# Substitutions in a minibinder against a Rhodospirillales carrier domain

The target was a carrier domain-containing protein from Rhodospirillales.

Target sequence: MNYEAVLAVVKEEMFDILDLPANTPFNPTDRFDEYGAISIDIVTIVSCCMRRLRVRVTRDALMEAGSIGELAEIFCAAQE

Starting binder: GVSLKEIFEMEFKDPEMKELFIEAGELIVEIVIDPDDIEAKKKLRELREQLEEYIKENGDTSEKEQKAEKNFIKRMEEILDDQ

Here is the predicted structure of the unmutated complex.
Amino acid sequence: MNYEAVLAVVKEEMFDILDLPANTPFNPTDRFDEYGAISIDIVTIVSCCMRRLRVRVTRDALMEAGSIGELAEIFCAAQE
Amino acid sequence: GVSLKEIFEMEFKDPEMKELFIEAGELIVEIVIDPDDIEAKKKLRELREQLEEYIKENGDTSEKEQKAEKNFIKRMEEILDDQ
């Protein structure tokens, strides 16, 4: 999957888990907590994304993501 | 930028709880990659019981925290039953 498809998966899981209205403005430069996520939500979102994308990413690599978009970049790279 | 590490540390006041959720997330990935990893599933079942017990004992959590906990437990159950 390319970056845009990976980002769409991350967005879909985030919107579903956080129960966000479909028309919520989304910016990949944002953090999950700016959409109301707490740490438990973030673990859930990341785990569901890795399951759906079938990628395994180390904890250290995940900790380098400073935004939702950077997380999607890390997932996209892990597919290779 | 604010990393996932910084987010976890800012929002978790109980480091044992934080480690349990992170470990559970890592086990979920191991099970997705290798559905025949019986040991990972056993560990995830044990962690689910620990998390459920912790949540029950800390029942004064906010509605937002309760929803987040429920969502996580639901996903753990789906993964354990997805065989």

All structures and outcomes here were computed predictions, not experimental measurements.

## Step 1

The binder's valine 2 was changed to methionine and lysine 5 to glycine. Val2, in the N-terminal loop, had rested on target Arg31, and Lys5, in helix 1, on target Met63. The predicted effect on binding was neutral, and the starting design remained the running best.

Met2 only grazed target Arg31 and Gly66, while Gly5 made a backbone hydrogen bond with target Met63. Binder Ser3 gained a contact and Ile7 lost some, so the changes may have offset each other.

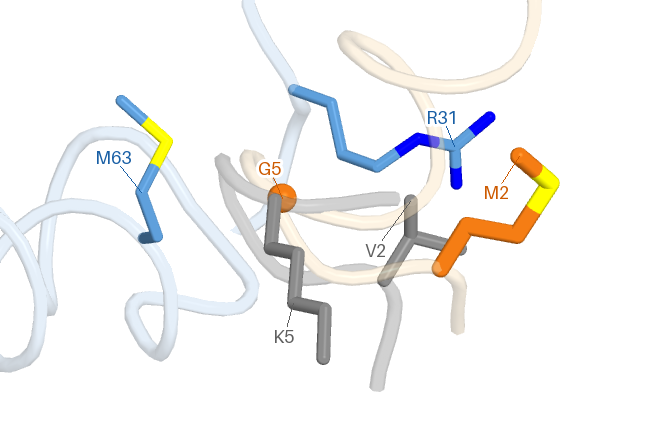
Valine 2 to methionine and lysine 5 to glycine near target Arg31 and Met63, with old side chains gray, new ones orange and target residues blue. Here and below, any dashes link polar atoms that lie close in one sampled model; the text goes by what most predictions agree on, which may be fewer bonds.

## Step 2

In helix 4, asparagine 71 became proline and isoleucine 79 became valine. Asn71 had hydrogen-bonded to the backbone of target Ile17, and Ile79 had lain against target Arg51. Following these substitutions, the complex showed impaired predicted binding, and both were dropped.

Pro71 touched Ile17 without the hydrogen bond, and the shorter Val79 made no steady contact. Proline may also have strained the helix.

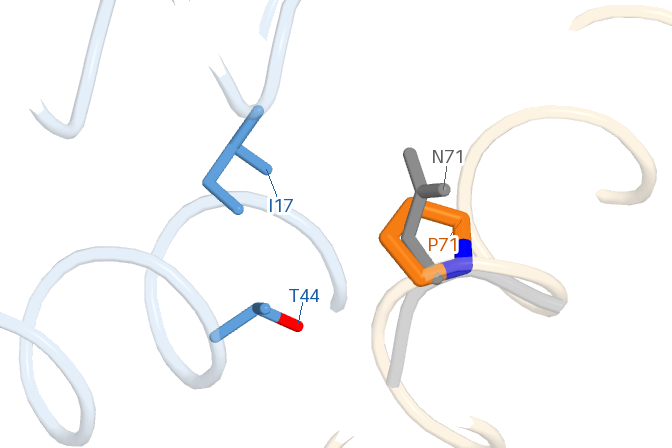
Asparagine 71 to proline, with target Ile17 and Thr44.

## Step 3

Valine 2 to methionine was combined with two helix 2 substitutions, glycine 25 to methionine and glutamate 30 to aspartate. Val2 had touched target Arg31, Gly25 had scarcely reached target Ser47, and Glu30 had formed a salt bridge with target Arg56. The model suggested that this set may render the binder more potent, and it became the running best.

Met25 spread across target Val43, Val46, Ser47, Met50 and Leu62, while Met2 kept the Arg31 contact and Asp30 the salt bridge. Covering this largely hydrophobic patch was a plausible source of the gain, though no substitution was tested alone.

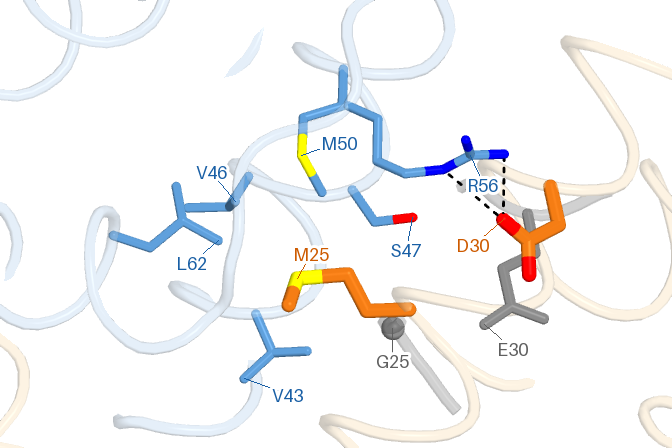
Glycine 25 to methionine and glutamate 30 to aspartate, with target Val43, Val46, Ser47, Met50, Arg56 and Leu62.

## Step 4

Serine 3, in the N-terminal loop, became threonine, and glutamate 23, in helix 2, became serine. Ser3 had brushed target residues Met63 through Gly66, and Glu23 had brushed target Arg59. By prediction, the pair likely favored complex formation, and both were carried into the running best.

Thr3 settled against target Glu64, perhaps helped by its extra methyl group. Ser23 stayed marginal to Arg59, so its contacts explained little.

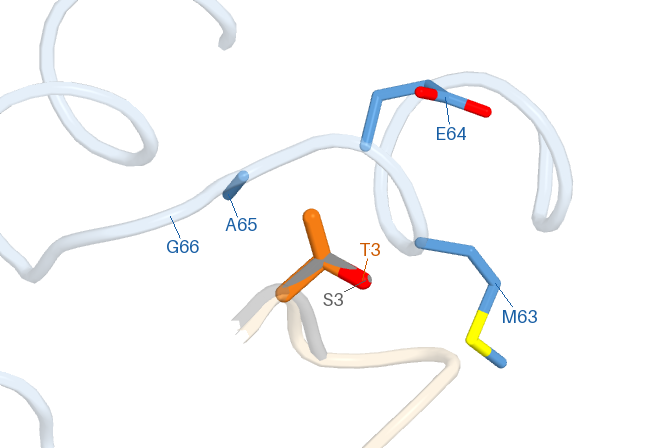
Serine 3 to threonine, with target Met63, Glu64, Ala65 and Gly66.

## Step 5

Methionine 25 became lysine and glutamate 69 became methionine. Met25 had covered the target patch around Val43 and Leu62, and Glu69, in helix 4, had touched target Ile40. The computed effect was strongly unfavorable for binding, and the variant was discarded.

The model could not place the binder reliably, leaving no contacts to interpret. Burying a charge on a hydrophobic patch would be costly, but Met69 could also have contributed.

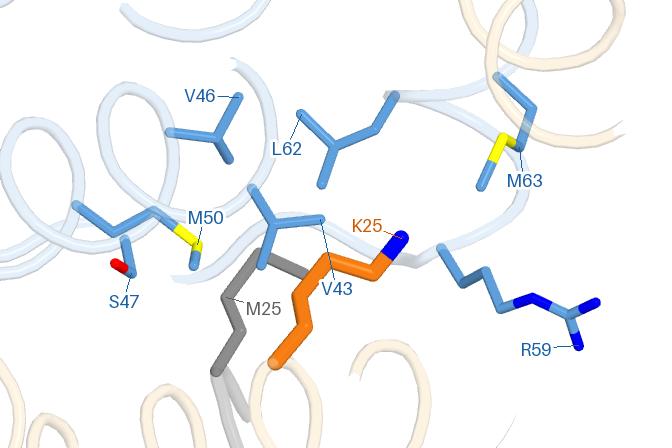
Methionine 25 to lysine, with target Val43, Val46, Ser47, Met50, Arg59, Leu62 and Met63.

## Step 6

Glutamate 11, in helix 1, became tryptophan, and phenylalanine 12, in the following loop, became tyrosine. Glu11 had hydrogen-bonded to the backbone and side chain of target Ser39, and Phe12 had touched target Ser39, Ile40 and Val43. After these substitutions, modelled binding was impaired, and the running best stood.

Trp11 lay on target Ile38 and Ser39 without the hydrogen bonds, and Tyr12 retained only Ser39. Either the lost polar anchor or the reduced hydrophobic packing could have been responsible.

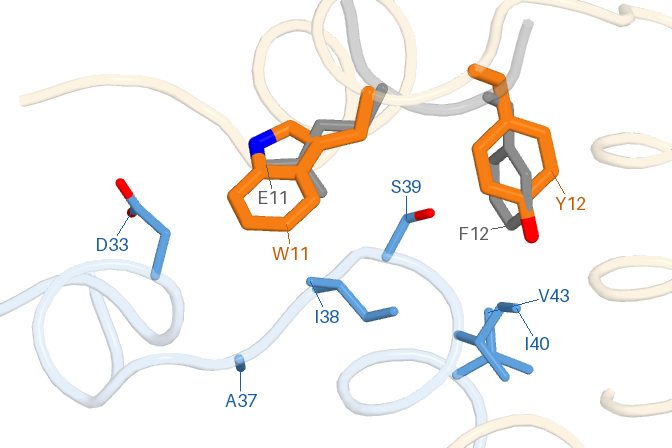
Glutamate 11 to tryptophan and phenylalanine 12 to tyrosine, with target Asp33 and Ala37 through Ile40, plus Val43.

## Step 7

Lysine 5 became aspartate, methionine 25 lysine, and alanine 68 serine. Lys5 had packed and hydrogen-bonded with target Met63, Met25 had covered its hydrophobic patch, and Ala68, in helix 4, had nestled against target Ile38 and Ile40. These substitutions were predicted to render the binder far less potent, and none was kept.

Lys25 reached only target Val43, and Asp5 lost the backbone hydrogen bond. Ser68 kept its packing and added a hydrogen bond to target Asp41. As in step 5, a charge at position 25 seemed poorly suited, though it was not isolated.

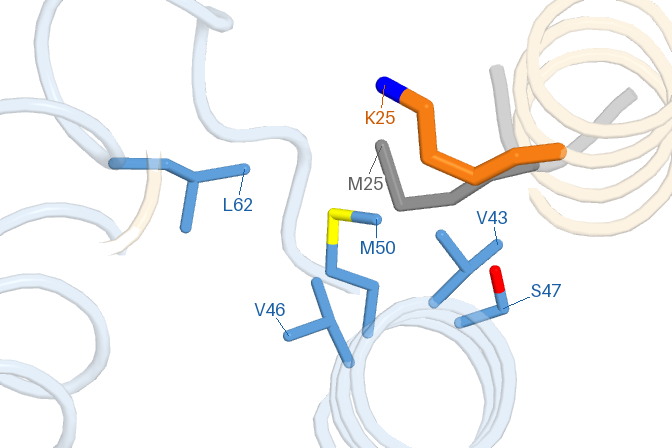
Methionine 25 to lysine, with target Val43, Val46, Ser47, Met50 and Leu62.

## Step 8

Methionine 2 became glutamine, methionine 17 tryptophan, and phenylalanine 72 asparagine. Met2 had touched target Arg31, Met17 in helix 2 had touched target Ile40, and Phe72 in helix 4 had covered target Val43 and Thr44. In the model, the set strongly disfavored complex formation, so it was dropped.

No dependable binding arrangement emerged. Asparagine may have been too small and polar to replace the ring, or tryptophan too bulky beside Ile40.

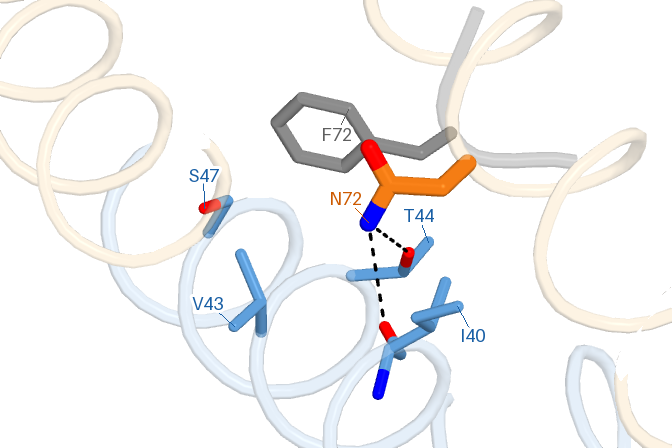
Phenylalanine 72 to asparagine, with target Ile40, Val43, Thr44 and Ser47.

## Step 9

Phenylalanine 8 became methionine, phenylalanine 12 leucine, and isoleucine 22 histidine. Phe8, in helix 1, had touched target Ser39, Ile42, Val43 and Met63, with Phe12 alongside on Ser39, Ile40 and Val43. Ile22, in helix 2, had rested on target Arg59 and Met63. The predicted effect was unfavorable for binding, and the running best was retained.

Met8 lost Ile42 and Val43, Leu12 kept only Ser39, and His22 merely skimmed Arg59. Hydrophobicity alone apparently did not reproduce the fit of the two rings.

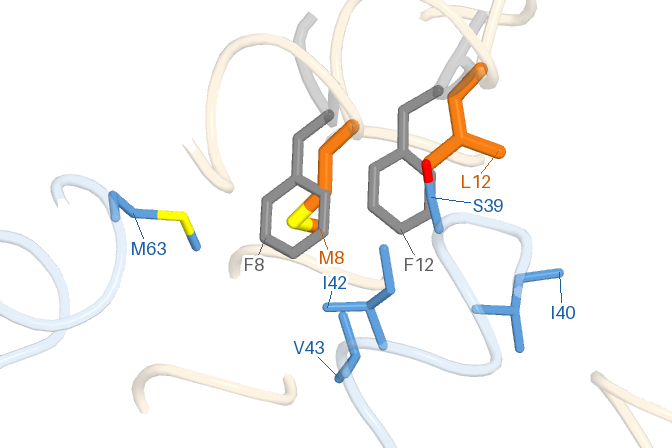
Phenylalanine 8 to methionine and phenylalanine 12 to leucine, with target Ser39, Ile40, Ile42, Val43 and Met63.

## Step 10

Leucine 4 and phenylalanine 72 both became tyrosine. Leu4, in helix 1, had packed against target Ile42, Met63 and Ala65 and made a backbone hydrogen bond with Ala65. Phe72 had covered target Val43 and Thr44. Following the substitutions, predicted binding was severely impaired, and neither was kept.

Tyr4 additionally reached target Arg31 and Phe32, exchanging the Ala65 hydrogen bond for one to the Phe32 backbone. Tyr72 kept the old contacts. Binder Met2, Ile22 and Glu78 each lost an interaction, hinting at a disturbed fit, but the contacts did not fully explain so large a decline.

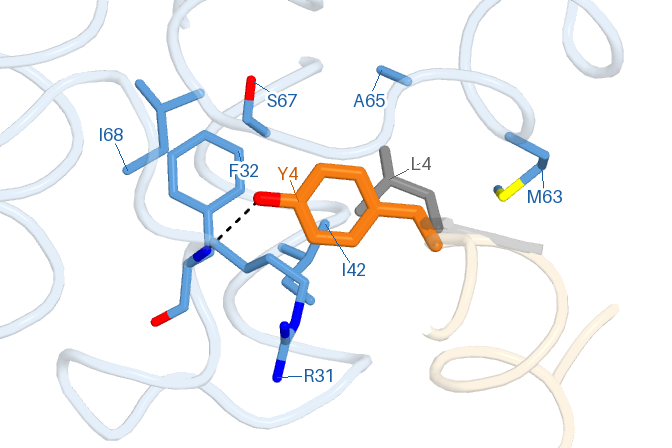
Leucine 4 to tyrosine, with target Arg31, Phe32, Ile42, Met63, Ala65, Ser67 and Ile68.

## Step 11

In helix 4, lysine 64 became glutamine, phenylalanine 72 threonine, and isoleucine 79 tyrosine. Lys64 had hydrogen-bonded to the backbone of target Gly36 and touched target Ile38. Phe72 had lain on target Val43 and Thr44, and Ile79 on target Arg51. The prediction suggested a far less potent binder, and the variant was set aside.

Its placement on the target was too uncertain to read. Altering the start, middle and end of this helix's binding face together may have removed too much support.

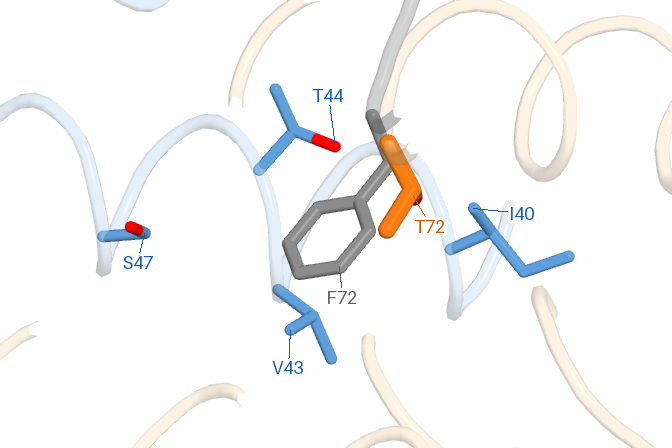
Phenylalanine 72 to threonine, laid onto the earlier design's pose, with target Ile40, Val43, Thr44 and Ser47.

## Step 12

Glutamate 11 became aspartate, alanine 68 isoleucine, and isoleucine 79 glutamate. Glu11 had hydrogen-bonded to target Ser39, Ala68 had sat against target Ile38 and Ile40, and Ile79 had touched target Arg51. The combination was computed to strongly disfavor complex formation and was not carried forward.

Asp11 kept the hydrogen bonds and Glu79 formed a salt bridge with Arg51, but Ile68 lost Ile40 and the binder shifted. A branched side chain may have been too large where alanine, and earlier serine, had fitted.

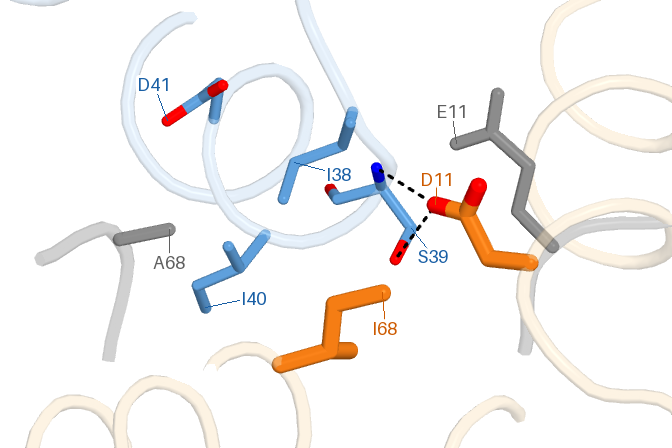
Glutamate 11 to aspartate and alanine 68 to isoleucine, with target Ile38, Ser39, Ile40 and Asp41.

## Step 13

Isoleucine 7 became phenylalanine, phenylalanine 8 histidine, and glutamate 69 aspartate. Ile7, in helix 1, had only skirted target Arg31, Asp33, Ser39 and Ile42. Phe8 had packed against target Ser39, Ile42, Val43 and Met63, and Glu69 against target Ile40. The modelled effect was strongly unfavorable for binding, so the running best stood.

Phe7 packed on target Asp33, Ile38, Ser39 and Ile42, but His8 barely reached Ser39 and Asp69 barely reached Ile40. The new packing apparently could not compensate, perhaps because histidine was too small and polar for the Phe8 site.

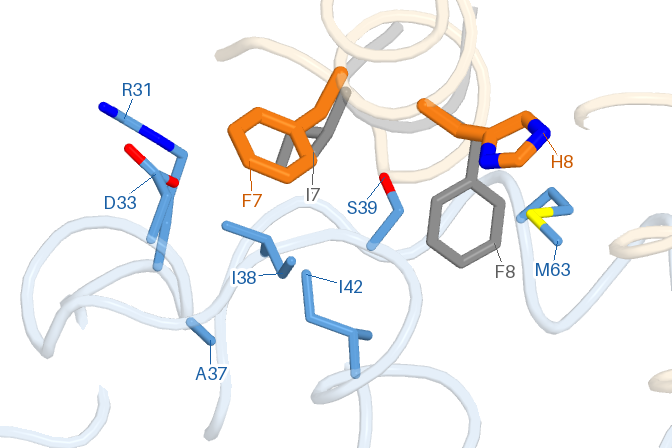
Isoleucine 7 to phenylalanine and phenylalanine 8 to histidine, with target Arg31, Asp33, Ala37, Ile38, Ser39, Ile42 and Met63.

## Step 14

Leucine 4 became glutamate, phenylalanine 12 tyrosine, and methionine 25 leucine. Leu4 had been seated among target Ile42, Met63 and Ala65, Phe12 on target Ser39, Ile40 and Val43, and Met25 across its patch. After these substitutions, the complex showed greatly impaired predicted binding, and all were dropped.

Glu4 left Ile42 and Ala65 and formed a salt bridge with target Arg59. Tyr12 kept only Ile40, and Leu25 only Val43. The charge may have dislodged the binder's N-terminal end, while leucine may have lacked methionine's reach.

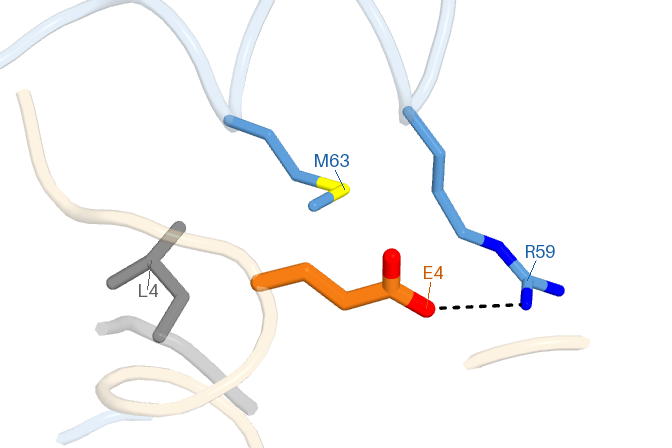
Leucine 4 to glutamate, with the old binder laid onto the new pose beside target Arg59 and Met63.

## Step 15

Lysine 5 and valine 29 both became glycine. Lys5 had packed and made a backbone hydrogen bond with target Met63, and Val29, in helix 2, had touched target Met50 and Arg56. The pair was predicted to render the binder far more potent and became the running best.

Gly5 kept the hydrogen bond, while Gly29 hardly touched the target. Elsewhere, binder Thr3 gained a hydrogen bond to the Met63 backbone, Ser23 gained one to target Arg59, and Leu4 traded Met63 for target Leu62. Removing bulk may have let the helices settle more snugly. Gly5 had brought no gain in step 1, but that background differed, so Gly29 could not be credited alone.

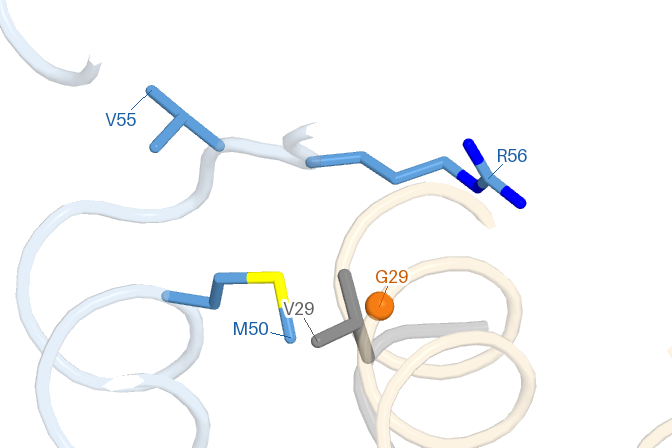
Valine 29 to glycine, with target Met50, Val55 and Arg56.

## Step 16

Isoleucine 33, in helix 2, became leucine, and asparagine 71 became arginine. Ile33 had lain against target Val55 and Arg56, and Asn71 had only grazed target Ile17 and Thr44. By prediction, the pair likely left complex formation unaffected, and the running best was unchanged.

Leu33 preserved the packing. Arg71 touched Ile17, hydrogen-bonded to its backbone and formed a salt bridge with target Asp19. These additions may have been too exposed to matter much.

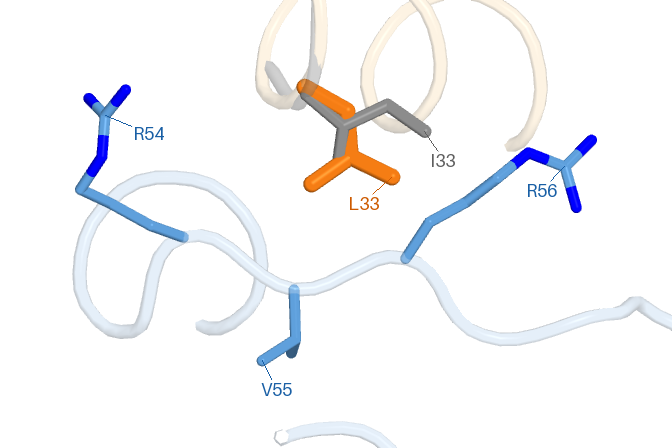
Isoleucine 33 to leucine, with target Arg54, Val55 and Arg56.

## The final design

The overall best came from step 15, with a confidently modelled interface and far better predicted binding than the start. It carried Met2, Thr3, Gly5, Ser23, Met25, Gly29 and Asp30.

Final binder: GMTLGEIFEMEFKDPEMKELFISAMELIGDIVIDPDDIEAKKKLRELREQLEEYIKENGDTSEKEQKAEKNFIKRMEEILDDQ

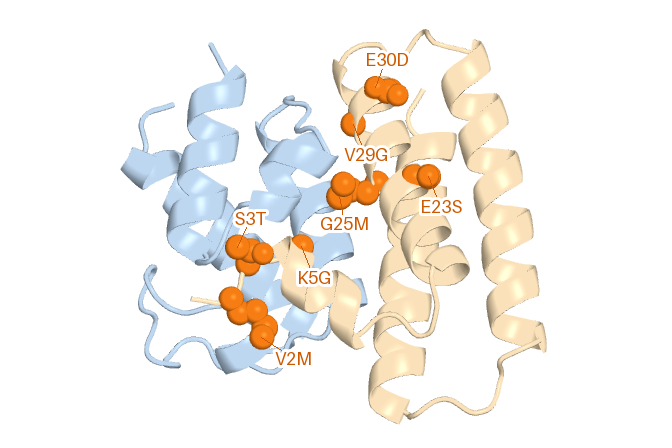
The whole final complex, with the target pale blue, the binder pale orange and side chains that differ from the start as orange spheres.

## What this target wants from a binder

The predictions favored close hydrophobic coverage of target Ile40, Ile42, Val43, Val46, Leu62 and Met63. In the binder, this meant leucine at 4, phenylalanine at 8, 12 and 72, isoleucine at 22, and a long, uncharged methionine at 25. They also favored small residues, with alanine at 68 and glycines at 5 and 29 together.

Polar contacts surrounded this core. Binder Thr3, Leu4 and Gly5 hydrogen-bonded to the backbone of target Met63 and Ala65, Glu11 to target Ser39, and Lys64 to the target Gly36 backbone. Acidic binder residues met the target's arginines: Glu19 and Glu26 at Arg59, Asp30 at Arg56, and Glu78 and Asp82 at Arg51. Binder Lys67 and Arg75 paired with target Asp19 and Asp16.

The predictions disfavored variants with a charge at 4 or 25, replacement of the three phenylalanines even by tyrosine where tried, extra bulk at 4 or 68, or proline in helix 4. Because substitutions always came in groups, these preferences remained inferences. New salt bridges or hydrogen bonds did not rescue variants that gave up core packing.